# Minibinder substitutions against a CHC2-type zinc finger protein

The target is a zinc finger CHC2-type domain-containing protein from a Gammaproteobacteria bacterium.

Target sequence: MSLAPIPQEFINELLARVDIVQLIDARVPLRKKGKNYIACCPFHAEKTPSFTVTPEKQFYYCFGCSVGGNALSFLMEYEKLSFVEAVYTSSATSKTSRI

Starting binder sequence: PRMLRVERLSEERYRVVVEQAGKVYEDIVTLTRLEPGGPVSSVKPENVPKELTVDERMDYASFLFNFLQELVRQQ

All structures here are computed, and every statement about binding comes from a prediction rather than a measurement.

## p.Pro45Glu + p.Arg57Tyr

This mutant of the binder has lower predicted affinity than the starting design, which remains the working design. On binder strand 4, Pro45 rests against target Tyr61 and Ser66. Glu45 hydrogen-bonds to Tyr61 and pairs its backbone with Ser66. In helix 1, Tyr57 touches target Phe63 as arginine does. The contacts do not readily explain the decline.

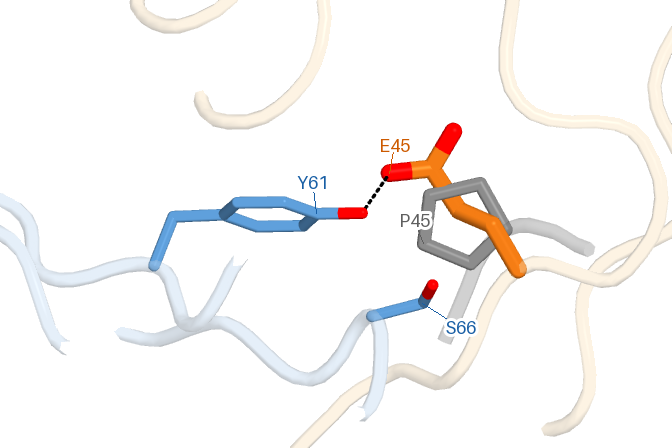
The p.Pro45Glu substitution beside target Tyr61 and Ser66, with the old side chain gray, the new one orange and target residues blue. Only one of the repeated predictions is pictured each time, with dashes for its possible hydrogen bonds; the text counts only contacts that most of the models share.

## p.Gly38Ala + p.Pro45Ile

The predicted effect is strongly positive, and this mutant becomes the working design. Ala38, in a binder loop, makes no steady contact, just like the glycine. Ile45 lies against target Tyr61, hydrogen-bonds to it through the main chain, and pairs backbones with Ser66. Unlike proline, isoleucine offers a backbone NH, and unlike glutamate it is nonpolar. That combination plausibly helps, though Ala38 may contribute.

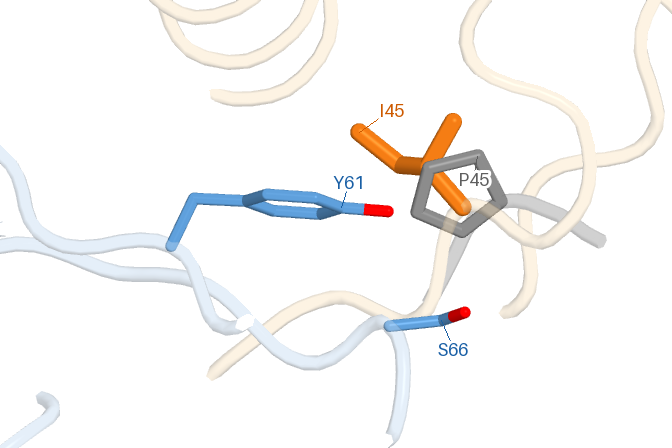
The p.Pro45Ile substitution with target Tyr61 and Ser66.

## p.Ser42Lys + p.Gln69Glu

These substitutions are expected to hurt, so neither is kept. On strand 4, Lys42 replaces serine's hydrogen bond to target Glu77 with a salt bridge and reaches Val67. In the helix, Glu69 loses glutamine's faint contact with target Asn70. Binder Ser41 also gives up its backbone hydrogen bond to target Ser73, so the salt bridge may not repay the losses around it.

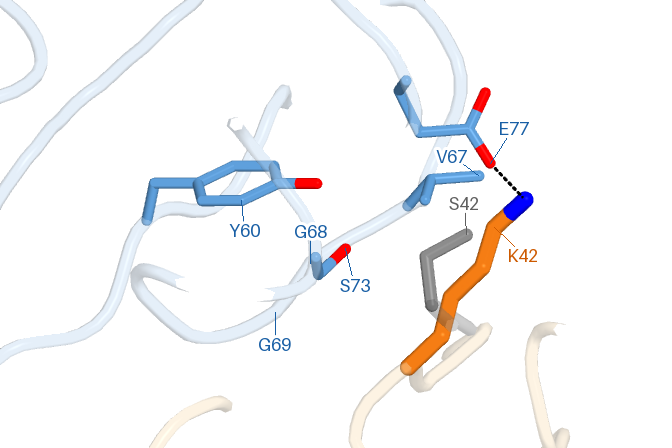
The p.Ser42Lys substitution near target Val67, Ser73 and Glu77.

## p.Leu34Val + p.Arg57Tyr

Predicted affinity is about unchanged, and the working design stands. Val34 keeps the binder loop in touch with target Met76. Tyr57 retains Phe63 and adds packing and a hydrogen bond with target Tyr61, but binder Val48 and Ala61 lose that same ring. The gains and losses may cancel.

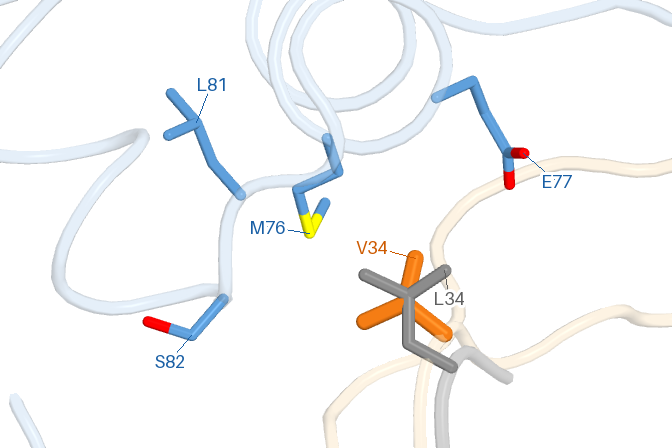
The p.Leu34Val substitution near target Met76, Glu77, Leu81 and Ser82.

## p.Leu34Ile + p.Ser62Ala

This mutant ranks about level with the working design and is not adopted. Ile34 meets target Met76 as leucine does, and Ala62 in the helix keeps serine's contacts with target Lys57 and Phe59. At this stage, position 34 appears to accept any of these branched nonpolar residues, and the Ser62 hydroxyl seems dispensable.

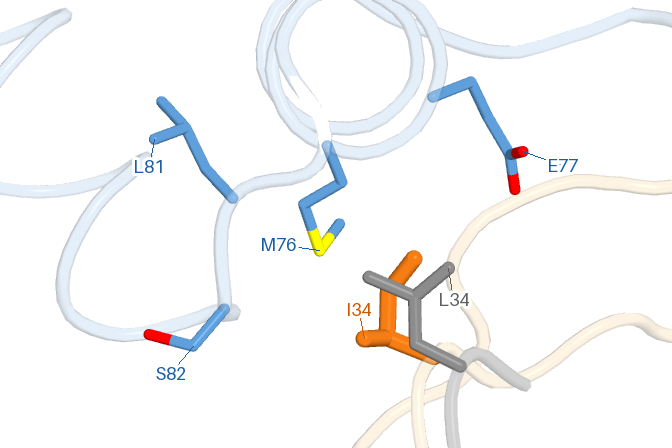
The p.Leu34Ile substitution near target Met76, Glu77, Leu81 and Ser82.

## p.Ile45Pro + p.Val48Ile

Predicted affinity is much lower, and the working design keeps Ile45 and Val48. The restored proline still touches target Tyr61 but loses the backbone hydrogen bonds to Tyr61 and Ser66. Ile48, in a loop, contacts Tyr61 just as valine does. The missing backbone NH is the likelier cause, although the substitutions are not tested separately.

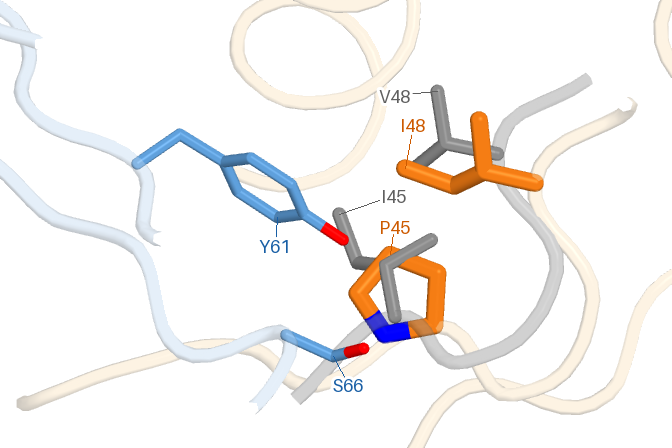
The p.Ile45Pro + p.Val48Ile substitutions with target Tyr61 and Ser66.

## p.Ser42Arg + p.Val43Leu

This mutant is expected to be a stronger binder and becomes the working design. Arg42 trades serine's hydrogen bond for a salt bridge with target Glu77 and also lies along Val67. Leu43 preserves valine's packing and backbone pairing with target Gly68. In the binder loop, Leu34 gains target Ser73 and Glu77, and Glu35 hydrogen-bonds to the Phe83 backbone, while binder Ser41 and Ile45 shed some contacts. Lysine also forms the salt bridge in a mutant that ranks worse, so charge pairing alone is an incomplete explanation.

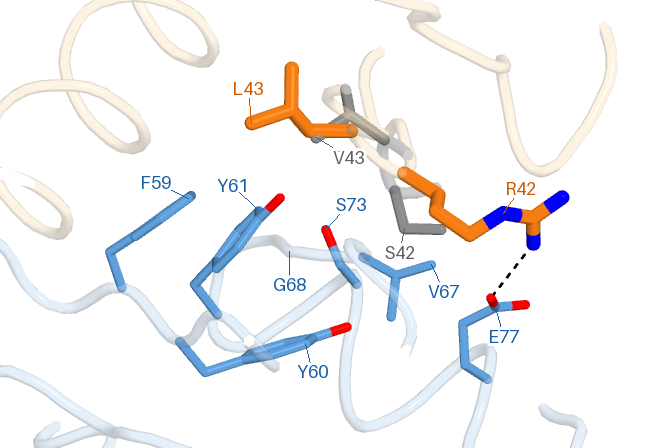
The p.Ser42Arg + p.Val43Leu substitutions near target Phe59, Val67, Gly68 and Glu77.

## p.Leu34Gly + p.Met58Leu

The predicted effect is negative, so the pair is dropped. Without a side chain, Gly34 loses leucine's hold on target Ser73, Met76 and Glu77. In the helix, Met58 spans target Thr52, Thr54, Tyr60, Tyr61 and Phe63, whereas Leu58 reaches only Lys57 and Phe63. Methionine's long, flexible chain probably fits this surface better, but either loss could account for the result.

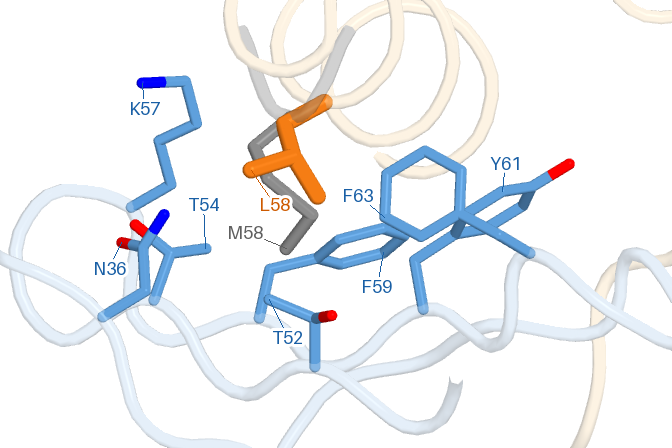
The p.Met58Leu substitution near target Thr52, Thr54, Lys57, Tyr61 and Phe63.

## p.Leu43Arg + p.Phe65Asn

This mutant ranks far worse and is discarded. Arg43 keeps the backbone pairing with target Gly68 and hydrogen-bonds to Ser73, but no longer nestles against Gly68. In the helix, Phe65 covers target Phe59, Gly69 and Asn70, while the smaller Asn65 retains only Phe59. Both substitutions replace nonpolar packing with polar groups, which probably suit this patch poorly.

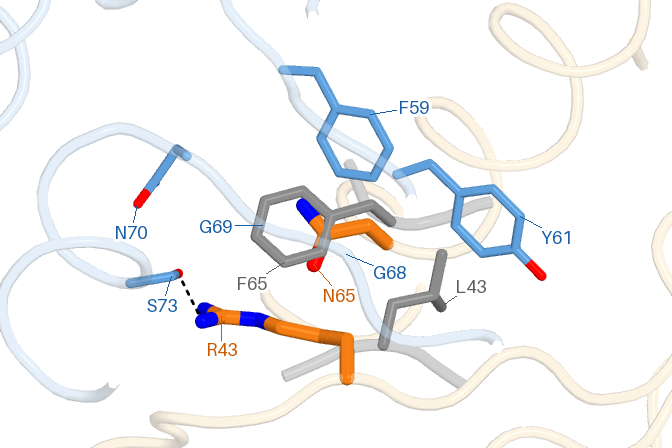
The p.Leu43Arg + p.Phe65Asn substitutions near target Phe59, Gly68, Gly69, Asn70 and Ser73.

## p.Glu35Arg + p.Asp55Glu

The mutant is expected to be a weaker binder, leaving the working design as it is. Arg35 abandons target Phe83 for Met76, Leu81 and Ser82, hydrogen-bonding to the Met76 and Leu81 backbones. Binder Val40 meanwhile loses target Leu72, Ser73 and Met76. In the helix, Glu55 keeps aspartate's hydrogen bond to target Asn36 and touches Lys35, but comes close to the like-charged Glu56. Disturbed loop packing and repulsion may both contribute.

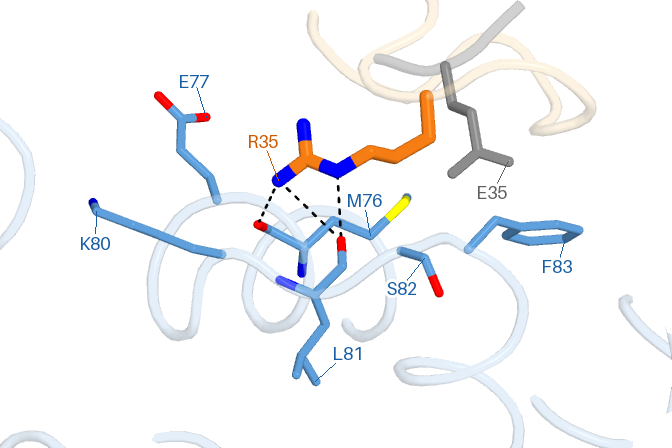
The p.Glu35Arg substitution near target Met76, Leu81, Ser82 and Phe83.

## p.Val40Trp + p.Leu43Phe

These substitutions are expected to hurt considerably and are not carried forward. Val40, in the binder loop, fits among target Leu72, Ser73, Met76 and Phe83. Trp40 reaches Ile11 but gives up Ser73 and Met76, and binder Ala38 loses target Phe83. Phe43 meets target Gly68 as leucine does. The bulky tryptophan may displace the loop, though a cost from Phe43 cannot be excluded.

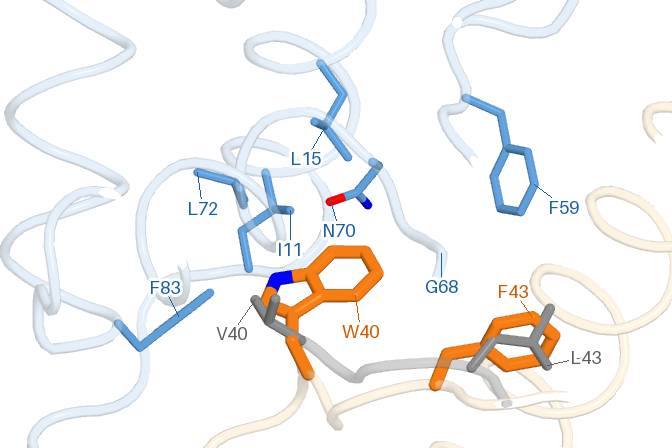
The p.Val40Trp + p.Leu43Phe substitutions near target Ile11, Gly68, Leu72 and Phe83.

## p.Leu43Ala + p.Ala61Gln

Predicted affinity falls sharply, and the working design is retained. Ala43 still pairs its backbone with target Gly68 but loses the packing there, suggesting that the side chain matters too. In the helix, Gln61 touches target Phe59 and Tyr61 as alanine does, yet a larger polar group may sit badly against these rings.

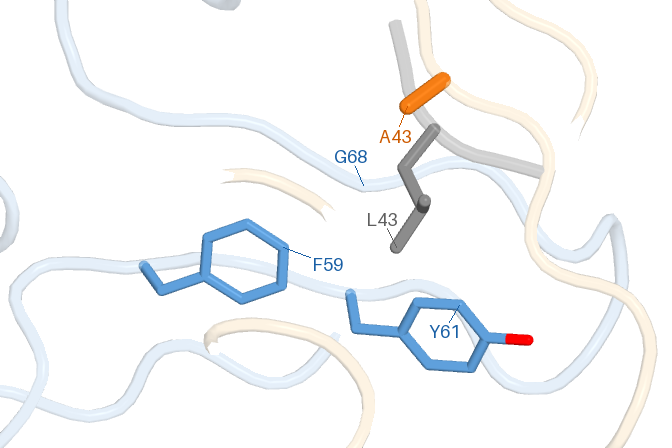
The p.Leu43Ala substitution near target Phe59, Tyr61 and Gly68.

## p.Leu34Thr + p.Glu35Gln

The predicted effect is strongly negative, so both loop substitutions are dropped. Thr34 only grazes target Met76 and Leu81, in place of leucine's broader contact. Gln35 loses glutamate's packing and hydrogen bond with target Phe83. Binder Ala38 and Val40 also shed contacts, which suggests that the loop binds as a unit.

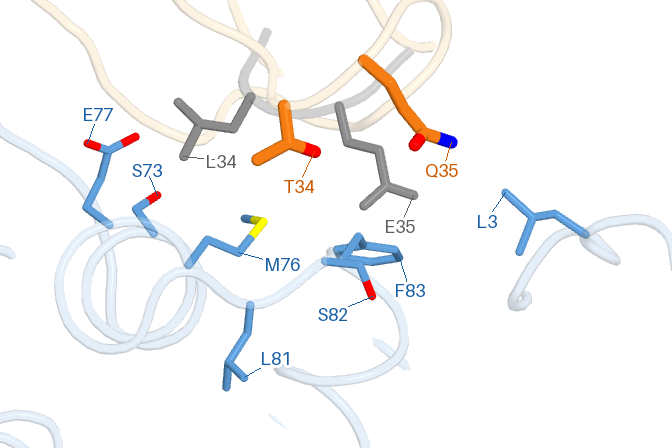
The p.Leu34Thr + p.Glu35Gln substitutions near target Met76, Glu77, Leu81 and Phe83.

## p.Lys44Arg + p.Met58Glu

This mutant is expected to be a much weaker binder and is set aside. On strand 4, Lys44 rests against target Ser66, whereas Arg44 merely brushes Cys65, Ser66 and Val67. Glu58 exchanges all of methionine's packing for a hydrogen bond to target Asn36. A carboxylate is a poor match for the threonine and aromatic surface there, making position 58 the likelier culprit.

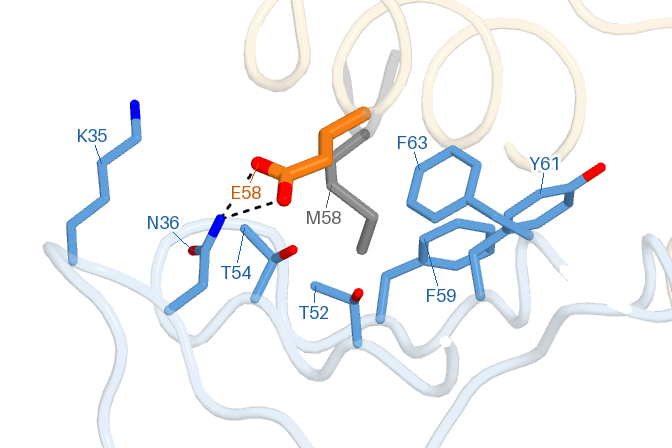
The p.Met58Glu substitution near target Asn36, Thr52, Thr54, Tyr61 and Phe63.

## p.Met58Ser + p.Ala61Val

The pair ranks far worse, and neither helix substitution is adopted. Ser58 hydrogen-bonds to target Thr54 but leaves the rest of methionine's site uncovered. Val61 keeps alanine's contacts with target Phe59 and Tyr61. Again a hydrogen bond seems unable to replace broad packing, although valine's extra bulk may also cost something.

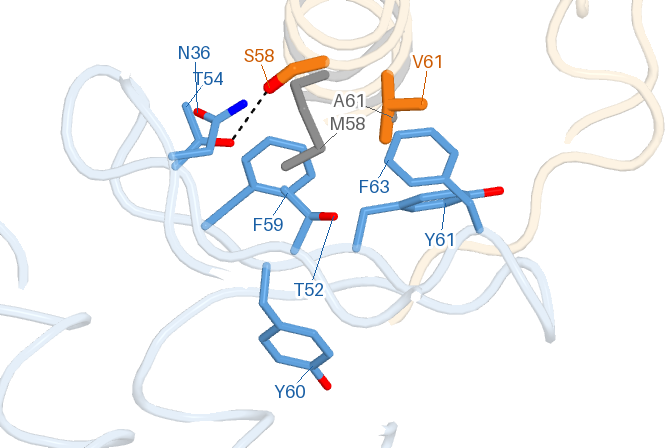
The p.Met58Ser + p.Ala61Val substitutions near target Thr52, Thr54, Phe59, Tyr61 and Phe63.

## p.Val40Phe + p.Ala61Phe

Predicted affinity is far lower, so the working design stays. Phe40 loses valine's seat among target Leu72, Met76 and Phe83 and only skims Ser73. Phe61 adds target Phe63 to the Phe59 and Tyr61 contacts. Like tryptophan, phenylalanine appears too large for position 40, and the ring at 61 may add crowding.

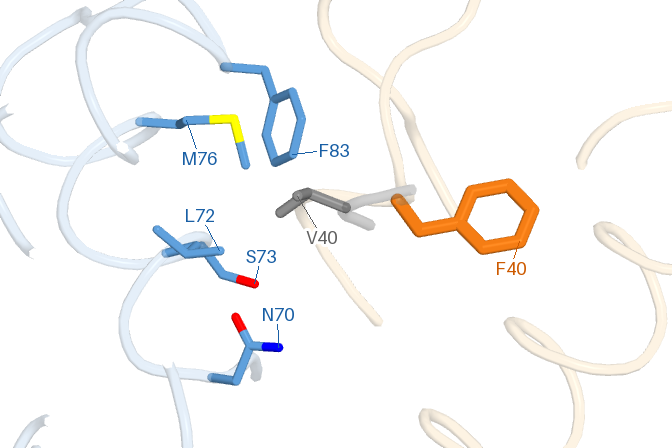
The p.Val40Phe substitution near target Leu72, Ser73, Met76 and Phe83.

## p.Ile45Thr + p.Arg73Glu

These substitutions are expected to hurt and are not kept. Thr45 preserves the backbone pairing with target Ser66 but swaps packing against Tyr61 for a hydrogen bond. In the helix, Glu73 keeps only a trace of arginine's contact with target Gln8, and binder Val40 loses much of its packing. Together with the Glu45 mutant, this hints that position 45 prefers a nonpolar side chain.

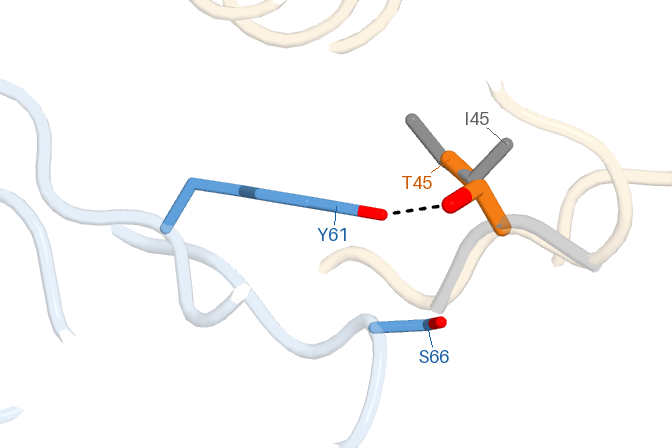
The p.Ile45Thr substitution with target Tyr61 and Ser66.

## The resulting design

The best design carries p.Gly38Ala + p.Ser42Arg + p.Val43Leu + p.Pro45Ile. Its predicted affinity is much higher than the starting design's, and its interface is modelled with confidence.

Final binder sequence: PRMLRVERLSEERYRVVVEQAGKVYEDIVTLTRLEPGAPVSRLKIENVPKELTVDERMDYASFLFNFLQELVRQQ

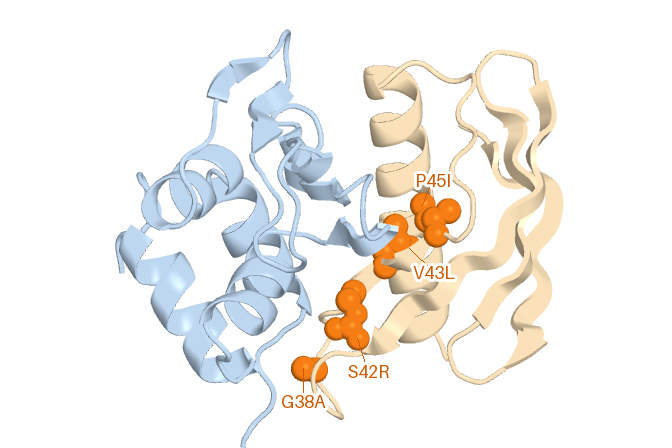
The whole final complex, with the target pale blue, the binder pale orange and side chains that differ from the start as orange spheres.

## What this target wants from a binder

Because the substitutions come in pairs, preferences at single positions are inferences.

On strand 4, the predictions favor backbone pairing from binder position 43 to target Gly68 and from 45 to Ser66, supported by aliphatic side chains: Leu43 and Ile45. Arg42 complements target Glu77. Mutants with proline or polar residues at 45, or alanine, arginine or phenylalanine at 43, rank worse.

In the loop, they favor a branched nonpolar residue at 34 against target Met76, Glu35 at the Phe83 backbone, and compact Val40 among Leu72, Ser73, Met76 and Phe83. Aromatic rings at 40 are best avoided, as are glycine and threonine at 34.

On the helix, they favor Met58 across the target's threonine and aromatic surface, a small Ala61 against Phe59 and Tyr61, and Phe65 over Phe59, Gly69 and Asn70. Bringing more negative charge near target Glu56 looks unhelpful. Across the interface, the predictions disfavor trading well-fitted nonpolar packing for an isolated hydrogen bond.